Student: The target is the preprotein translocase subunit SecA from Burkholderia, possibly a single domain: MLSPHEFSMLLRVARAPDSVDPSNPAFAVLVEKRLVDDTQVRMNAVAARPALTPIGQMLLARFDEAA

The starting antibody Fv is: VH: EVQLVESGGGLVQPGGSLRLSCAASGFTFSKYFMNWVRQAPGKGLEWVGEIEKILDEITTHYAESVKGRFTISRDDSKNSLYLQMNSLKTEDTAVYYCARTQLSISSSDRVSFSLDPWGQGTTVTVSS VL: DIVMTQTPLSLSVTPGQPASISCKSSQSLDNDDSGPSLNWVLQKPGQSPQRLIYEVSNRDSGVPDRFSGSGSGTDFTLKISRVEAEDVGVYYCMQNQELPTFGQGTKLEIK

Here is the predicted structure of the unmutated complex.
Amino acid sequence: MLSPHEFSMLLRVARAPDSVDPSNPAFAVLVEKRLVDDTQVRMNAVAARPALTPIGQMLLARFDEAA
Amino acid sequence: EVQLVESGGGLVQPGGSLRLSCAASGFTFSKYFMNWVRQAPGKGLEWVGEIEKILDEITTHYAESVKGRFTISRDDSKNSLYLQMNSLKTEDTAVYYCARTQLSISSSDRVSFSLDPWGQGTTVTVSS
Amino acid sequence: DIVMTQTPLSLSVTPGQPASISCKSSQSLDNDDSGPSLNWVLQKPGQSPQRLIYEVSNRDSGVPDRFSGSGSGTDFTLKISRVEAEDVGVYYCMQNQELPTFGQGTKLEIK
Repeated sequence: MLSPHEFSMLLRVARAPDSVDPSNPAFAVLVEKRLVDDTQVRMNAVAARPALTPIGQMLLARFDEAA
Repeated sequence: EVQLVESGGGLVQPGGSLRLSCAASGFTFSKYFMNWVRQAPGKGLEWVGEIEKILDEITTHYAESVKGRFTISRDDSKNSLYLQMNSLKTEDTAVYYCARTQLSISSSDRVSFSLDPWGQGTTVTVSS
Repeated sequence: DIVMTQTPLSLSVTPGQPASISCKSSQSLDNDDSGPSLNWVLQKPGQSPQRLIYEVSNRDSGVPDRFSGSGSGTDFTLKISRVEAEDVGVYYCMQNQELPTFGQGTKLEIK
């Protein structure tokens, strides 16, 4: 289920990726559904940032009239 | 203007089947999650189920009281939402509404959900 | 499921007087990353439900400012500062923080 938690996390990944807590359950749901890419986060890369996948970007754009 | 119009209600015997439709206009239907909500005579509102769509992937959720008997579907090319009701019981007698999940984003980027708009409703009567 | 409990279930008010409706959720609707998805729905006599207030306190378009919503956590309130005849109907609180659930409704009548 995509709830307000998942959509709020999707928006945070898009607008403030440095503030994302990857231990948040909503983040894990987004990774599982392939809406967010956590590759740099899992590899503990310097300046690691989660990013929206192309599917995640399209989902966010489909709800852009809420912004 | 944004509109939802339900149809397909009627009188049916217990154990029967009925298919409801909800025609949407005035918005990009494929962008939105959609819901069915019902109201038994003289009673309050009861959520029946929702349908989510992420590109080509469809997910549905149902109230326990209808799970296994009701099926929600959508046809985005026709801007239409459907409710297939099988194995109907007298307690399924109600006015059935469709409603759109609306997102709201606060100034602090917090998302909330509501139901807006609602259709006019279609009446289902399950009686011997 | 989150259970929504409204009090009172029926309310008879003299025109011009205030009205207050309480809504309590079985678990907190507050959190630090989303919501709260606490909404008020009005069903006027013979009409379908319509959104009145969303996200606790935001009035929908065309809703008079005599309507106000407030609350947090598990406790939420709808207030009408001066009831008018057009306000009659059944008021429902609902949450959509997860799958939607509704309160039992509060029937508002004019005395």

Where do they meet?

Tutor: On a mostly helical surface. Numbering is sequential along each chain; binder residues carry VH or VL, and unlabelled residues are the target's. VH Phe33, VH Leu103 and VH Phe113 gather around Phe7, CDR-H2 covers Ile55, Met58 and Leu59, and CDR-L1 meets Pro4 and His5. Every structure here is predicted, and every effect on binding comes from a computed interface score rather than a measurement.

Student: What comes of VH Y32L, F33Y and I105P with VL L99F?

Tutor: This step is inferior by the score, so the start remains the baseline. VH Leu32 cannot keep tyrosine's hydrogen bond to Glu65. VH Tyr33 bonds to the Leu2 backbone but leaves Phe63, while VH Pro105 and VL Phe99 only graze Leu11 and Met1, respectively. Thinner hydrophobic packing probably contributes.

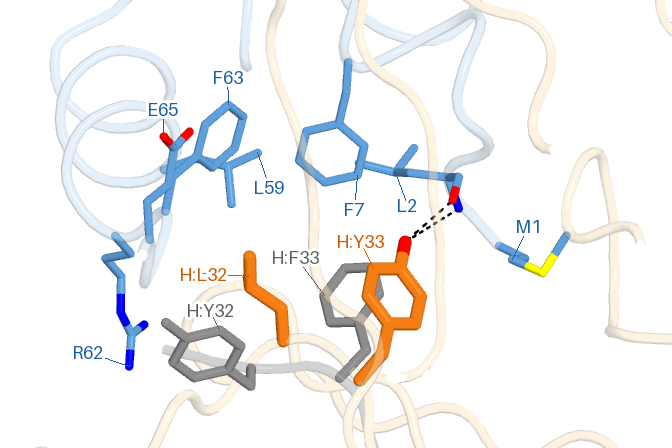
VH F33Y and Y32L near Leu2, Phe7, Phe63 and Glu65, with old side chains gray, new ones orange and target residues blue. These views use one predicted model apiece and draw its polar contacts as dashes; the text follows the consensus of the predictions, so the two can differ.

Student: And VH R110N with VL S34D, S37D and E98I?

Tutor: Far inferior by the score, with no reliable placement of the binder. In the baseline, VL Ser34 touches Pro4 and hydrogen-bonds to His5. New carboxylates beside nonpolar Pro4 might be costly, but that is conjecture.

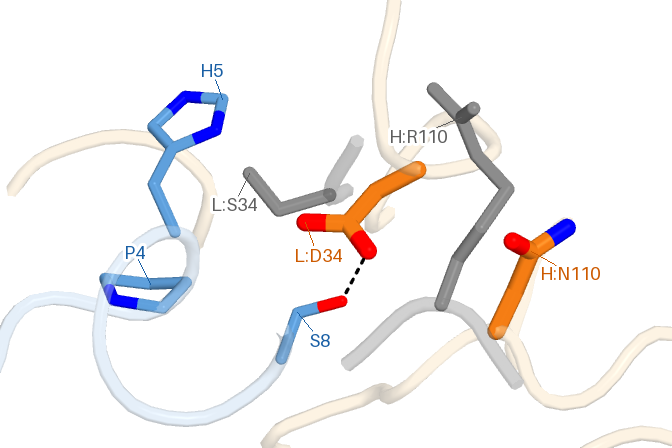
VL S34D and VH R110N with Pro4, His5 and Ser8.

Student: What about VH S30E, F33R, L55F and F113L?

Tutor: The score rates them inferior. VH Glu30 loses the backbone hydrogen bond to Arg62, VH Arg33 abandons Phe7 and Phe63, and VH Leu113 gives up Ser3. VH Phe55 keeps leucine's partners. Removing two rings around Phe7 is a plausible cost.

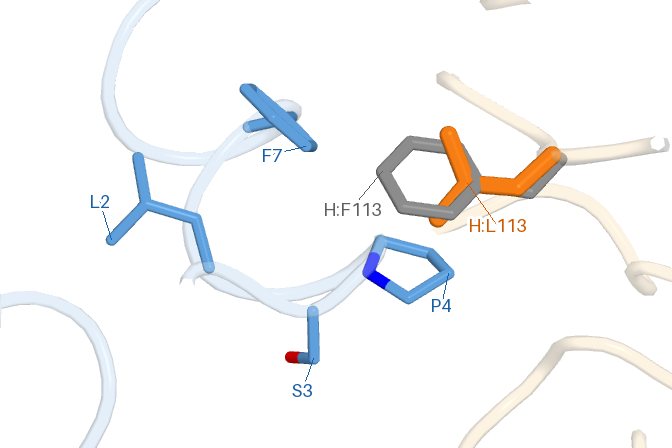
VH F113L beside Ser3, Pro4 and Phe7.

Student: How do VH K31N and L55P fare with VL S37E and Q97D?

Tutor: They are inferior by the score. Yet VH Asn31 hydrogen-bonds to Arg62 and Glu65, VH Pro55 adds Leu59, VL Glu37 rests on Pro4, and VL Asp97 bonds to His5. These gains do not explain the result.

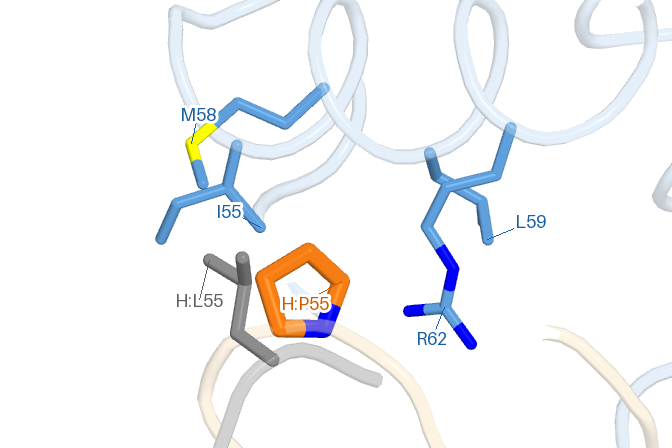
VH L55P beside Ile55, Met58, Leu59 and Arg62.

Student: What happens with VH L55F, L103Y and D109Y plus VL S37K?

Tutor: The design is far inferior by the score, and its bound arrangement is uncertain. In the baseline, VH Leu103 nestles against Phe7 and Phe63, and VH Asp109 forms a salt bridge with Arg15. Tyrosine may crowd the first site and lacks the charge for the second.

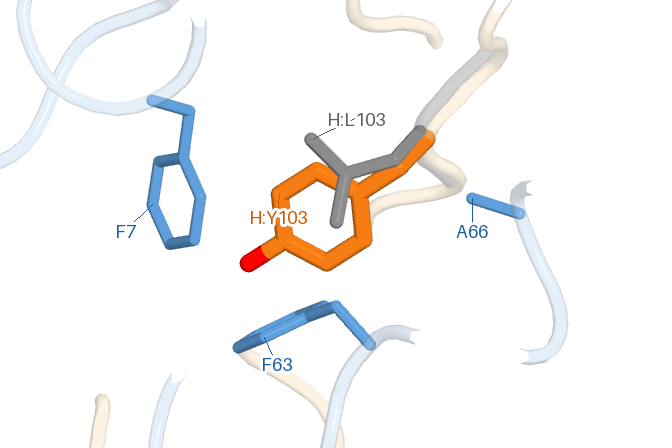
VH L103Y, overlaid on the earlier design's pose, with Phe7, Phe63 and Ala66.

Student: And VH K53S and L55P with VL Q97Y?

Tutor: This step is superior by the score and becomes the baseline. VH Ser53 makes a backbone hydrogen bond to Arg62, which lysine only brushes. VH Pro55 keeps Ile55 and Met58 and adds Leu59 and Arg62, suggesting that its compact ring suits this helix face. VL Tyr97 settles against His5. The same proline also appears in an inferior step, so no single edit can take the credit.

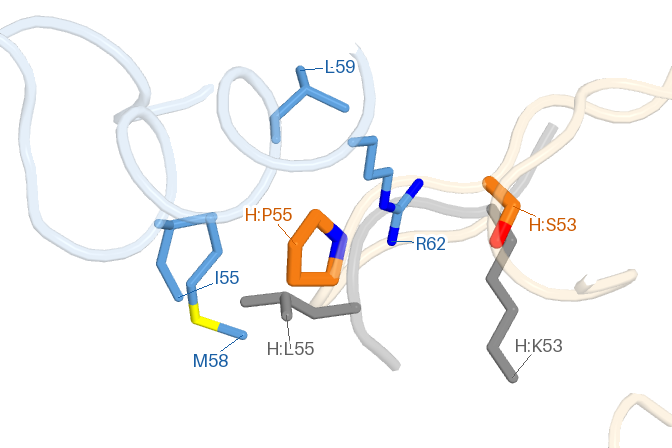
VH L55P and K53S with Ile55, Met58, Leu59 and Arg62.

Student: What do VH S53K and P55L do with VL N31H and Y97Q?

Tutor: By the score, the result is inferior. Three edits undo the previous step: VH Lys53 loses the Arg62 bond, VH Leu55 holds only Ile55, and VL Gln97 shifts from His5 to Pro4. VL His31 leans on His5 where asparagine hydrogen-bonds. This supports the earlier trio as a group, though the histidine clouds the comparison.

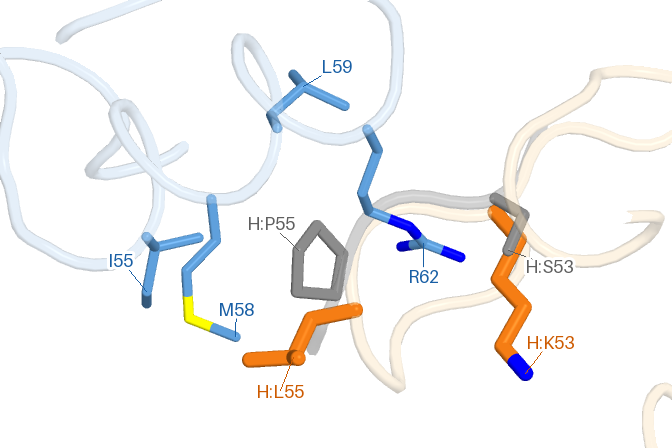
VH P55L and S53K beside Ile55, Met58, Leu59 and Arg62.

Student: How about VH E57Y, T59W, L103D and V111I?

Tutor: They are far inferior by the score, and no dependable complex emerges. The edits remove VH Glu57, the baseline's salt-bridge partner for Lys33, and put a charge where VH Leu103 meets Phe7 and Phe63. Burying aspartate among aromatic rings is a likely penalty, although the added bulk elsewhere could also matter.

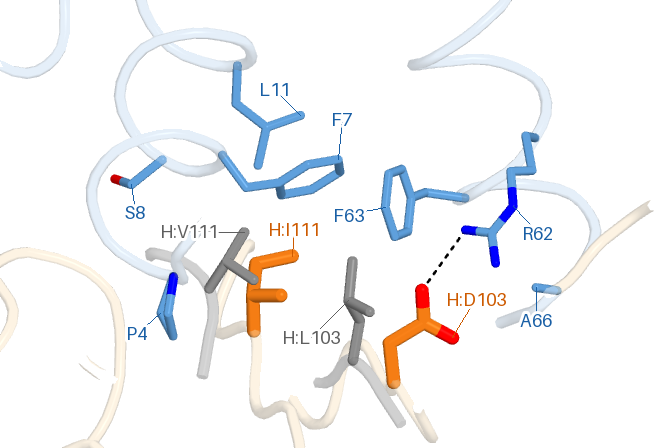
VH V111I and L103D with Phe7, Ser8, Leu11 and Phe63.

Student: And VH K31N, E52R and T101L?

Tutor: Inferior by the score. VH Asn31 stays against Arg62 but loses lysine's salt bridge to Glu65. VH Arg52 keeps Met1 and the bond to the Leu2 backbone, yet no longer packs against Leu2. VH position 101 has no lasting contact either way, so the other two edits are the more visible suspects.

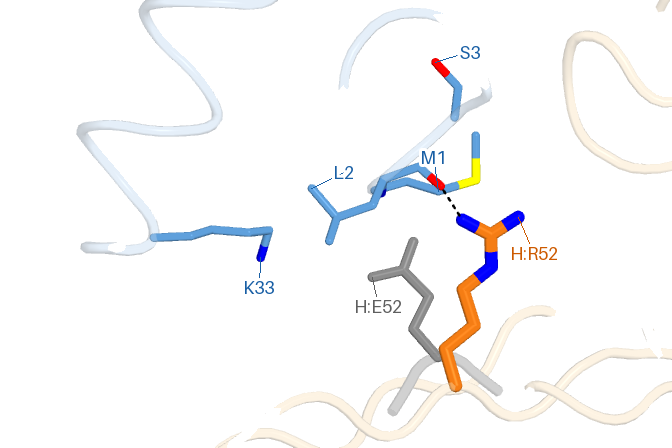
VH E52R near Met1, Leu2, Ser3 and Lys33.

Student: What follows from VH E52N and D109G with VL D33Y and S34G?

Tutor: A design far inferior by the score, whose position on the target is unresolved. All four replaced residues make polar contacts in the baseline: VH Glu52 with the Leu2 backbone, VH Asp109 with Arg15, VL Asp33 with Ser8 and Asn24, and VL Ser34 with His5. Disturbing them together may leave too little to orient the binder.

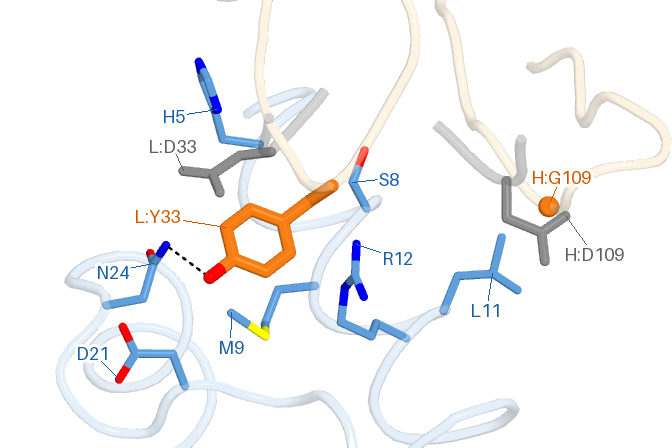
VL D33Y and VH D109G with His5, Ser8, Leu11 and Asn24.

Student: How do VH K31N and I105R fare with VL N31H and N96H?

Tutor: They are superior by the score, and all four enter the baseline. VH Arg105 keeps isoleucine's contacts with Leu11 and Phe63 and adds a salt bridge to Asp64, despite lying near positive Arg15. Its long chain seems able to pack while presenting a charge. VH Asn31 trades the Glu65 salt bridge for a hydrogen bond, VL His31 trades its His5 bond for packing, and VL position 96 still just skims Pro4. Both position 31 edits also occur in inferior steps, which makes the arginine an attractive but unproven explanation.

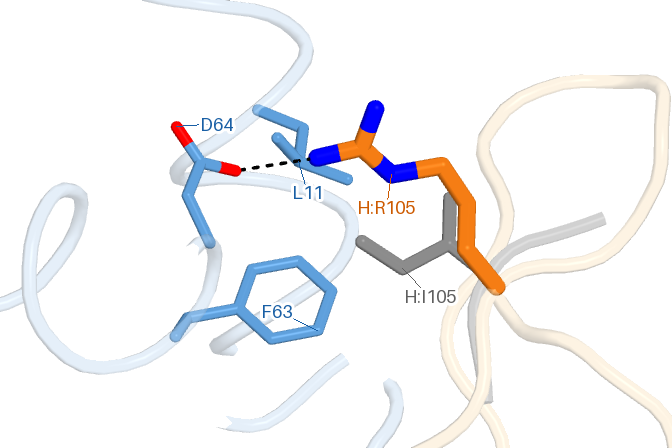
VH I105R with Leu11, Phe63 and Asp64.

Student: What about VH T59Y and D109Q with VL S37L and Y97V?

Tutor: The score finds this step far inferior. VH Gln109 loses the Arg15 salt bridge, meeting Ser8 and Arg12 instead. VH Tyr59 lies against Lys33 without threonine's hydrogen bond, and Lys33 switches from VH Glu57 to VH Glu52. Closer packing by VL Leu37 on Pro4 and VL Val97 on His5 apparently cannot offset these polar changes.

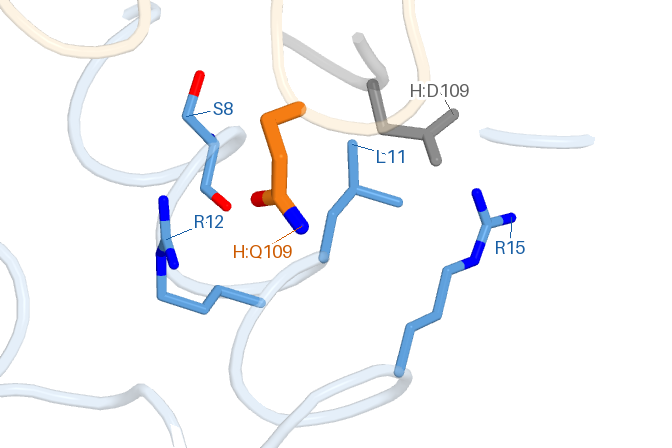
VH D109Q near Ser8, Leu11, Arg12 and Arg15.

Student: And VH N31D, Y32L and V111F with VL L99Y?

Tutor: Also far inferior by the score. VH Asp31 lets go of Arg62 and Glu65, perhaps repelled by the glutamate. VH Leu32 moves from Ala66 to Phe7 and Leu59, and VL Tyr99 stays on Met1. VH Phe111 gains Leu11, but VH Arg105 loses Phe63 and VH Phe113 loses Leu2, so the larger ring may displace its neighbours.

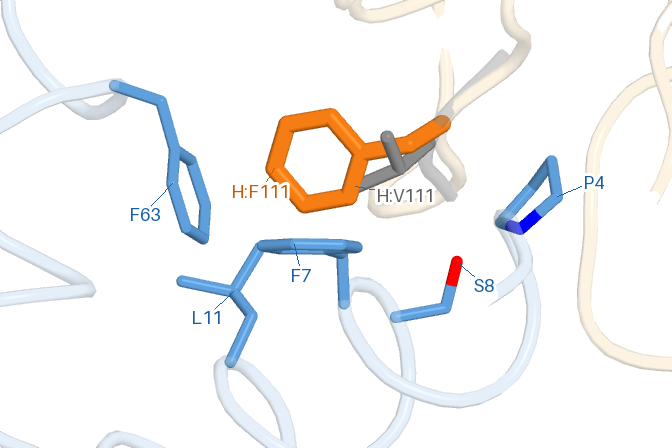
VH V111F among Phe7, Ser8, Leu11 and Phe63.

Student: What comes of VH S108D and R110K with VL S34A and L99E?

Tutor: The result is superior by the score and becomes the baseline. The contacts do not show why. VH Asp108 has no stable partner, VH Lys110 grazes Ser8, VL Ala34 rests on Pro4 and His5, and VL Glu99 touches Met1, all like their predecessors.

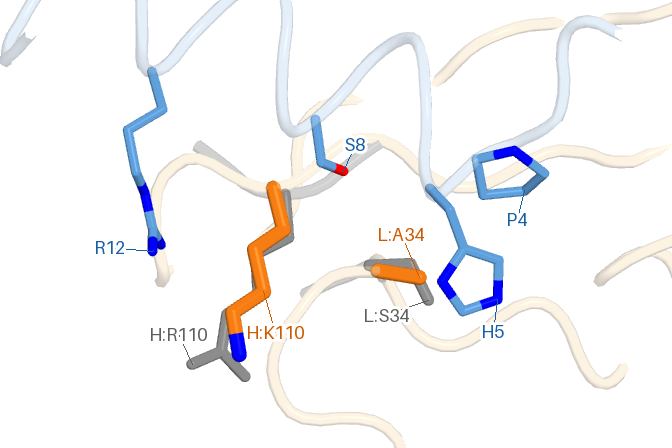
VL S34A and VH R110K with Pro4, His5, Ser8 and Arg12.

Student: How about VH P55L and F113L with VL A34G and Y97Q?

Tutor: Far inferior by the score. VH Leu55 retains only Met58 of proline's partners, VH Leu113 loses Leu2, and VL Gly34 leaves Pro4 and His5, although VL Gln97 meets His5. Losing snug packing in several places probably accounts for the drop.

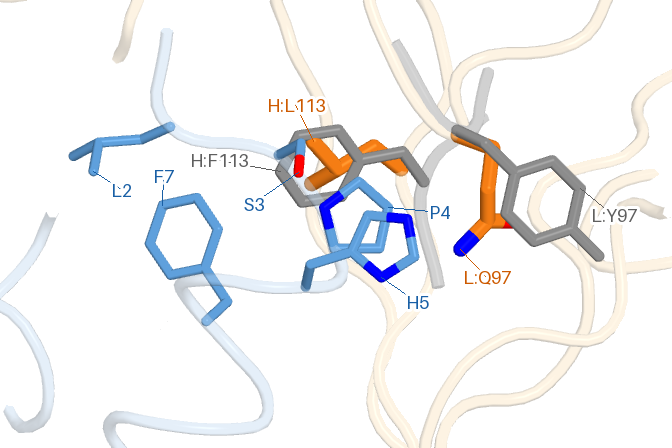
VH F113L and VL Y97Q with Leu2, Ser3, Pro4, His5 and Phe7.

Student: Which design is best overall?

Tutor: The standing baseline, far superior to the start by the score, with a confidently predicted interface. It carries VH K31N, K53S, L55P, I105R, S108D and R110K, and VL N31H, S34A, N96H, Q97Y and L99E.

Its sequence is: VH: EVQLVESGGGLVQPGGSLRLSCAASGFTFSNYFMNWVRQAPGKGLEWVGEIESIPDEITTHYAESVKGRFTISRDDSKNSLYLQMNSLKTEDTAVYYCARTQLSRSSDDKVSFSLDPWGQGTTVTVSS VL: DIVMTQTPLSLSVTPGQPASISCKSSQSLDHDDAGPSLNWVLQKPGQSPQRLIYEVSNRDSGVPDRFSGSGSGTDFTLKISRVEAEDVGVYYCMQHYEEPTFGQGTKLEIK

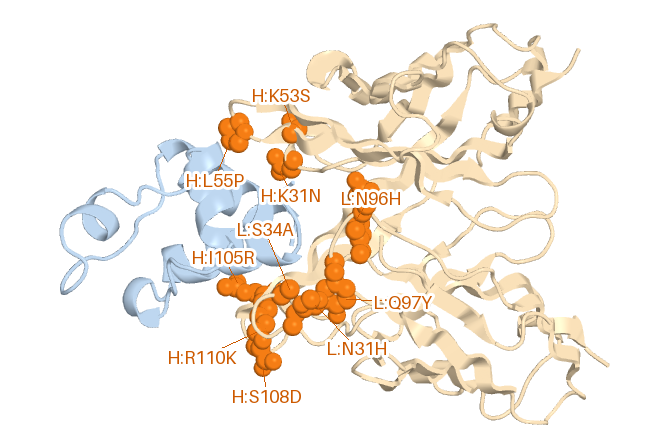
The final complex, with the target pale blue, the binder pale orange and side chains that differ from the start as orange spheres.

Student: So what does this target want from a binder?

Tutor: The predictions favor a hydrophobic core around Phe7 and Phe63, with phenylalanine at VH 33 and 113, leucine at VH 103 and valine at VH 111. They favor VH Ile54 and compact VH Pro55 against the helix bearing Leu59, and serines at VH 30 and 53 for backbone bonds to Arg62. VH Arg105 covers Leu11 and Phe63, though its Asp64 bridge is absent from the final model. At the rim, they favor acidic VH Glu52, VH Glu57 and VL Asp33 facing the Leu2 backbone, Lys33 and Asn24, respectively, and a small side chain at VL 34 beside Pro4 and His5.

Since edits come in groups, the cautions are inferences: avoid charge or extra bulk in the core, replacing its aromatic rings, and removing several polar contacts at once.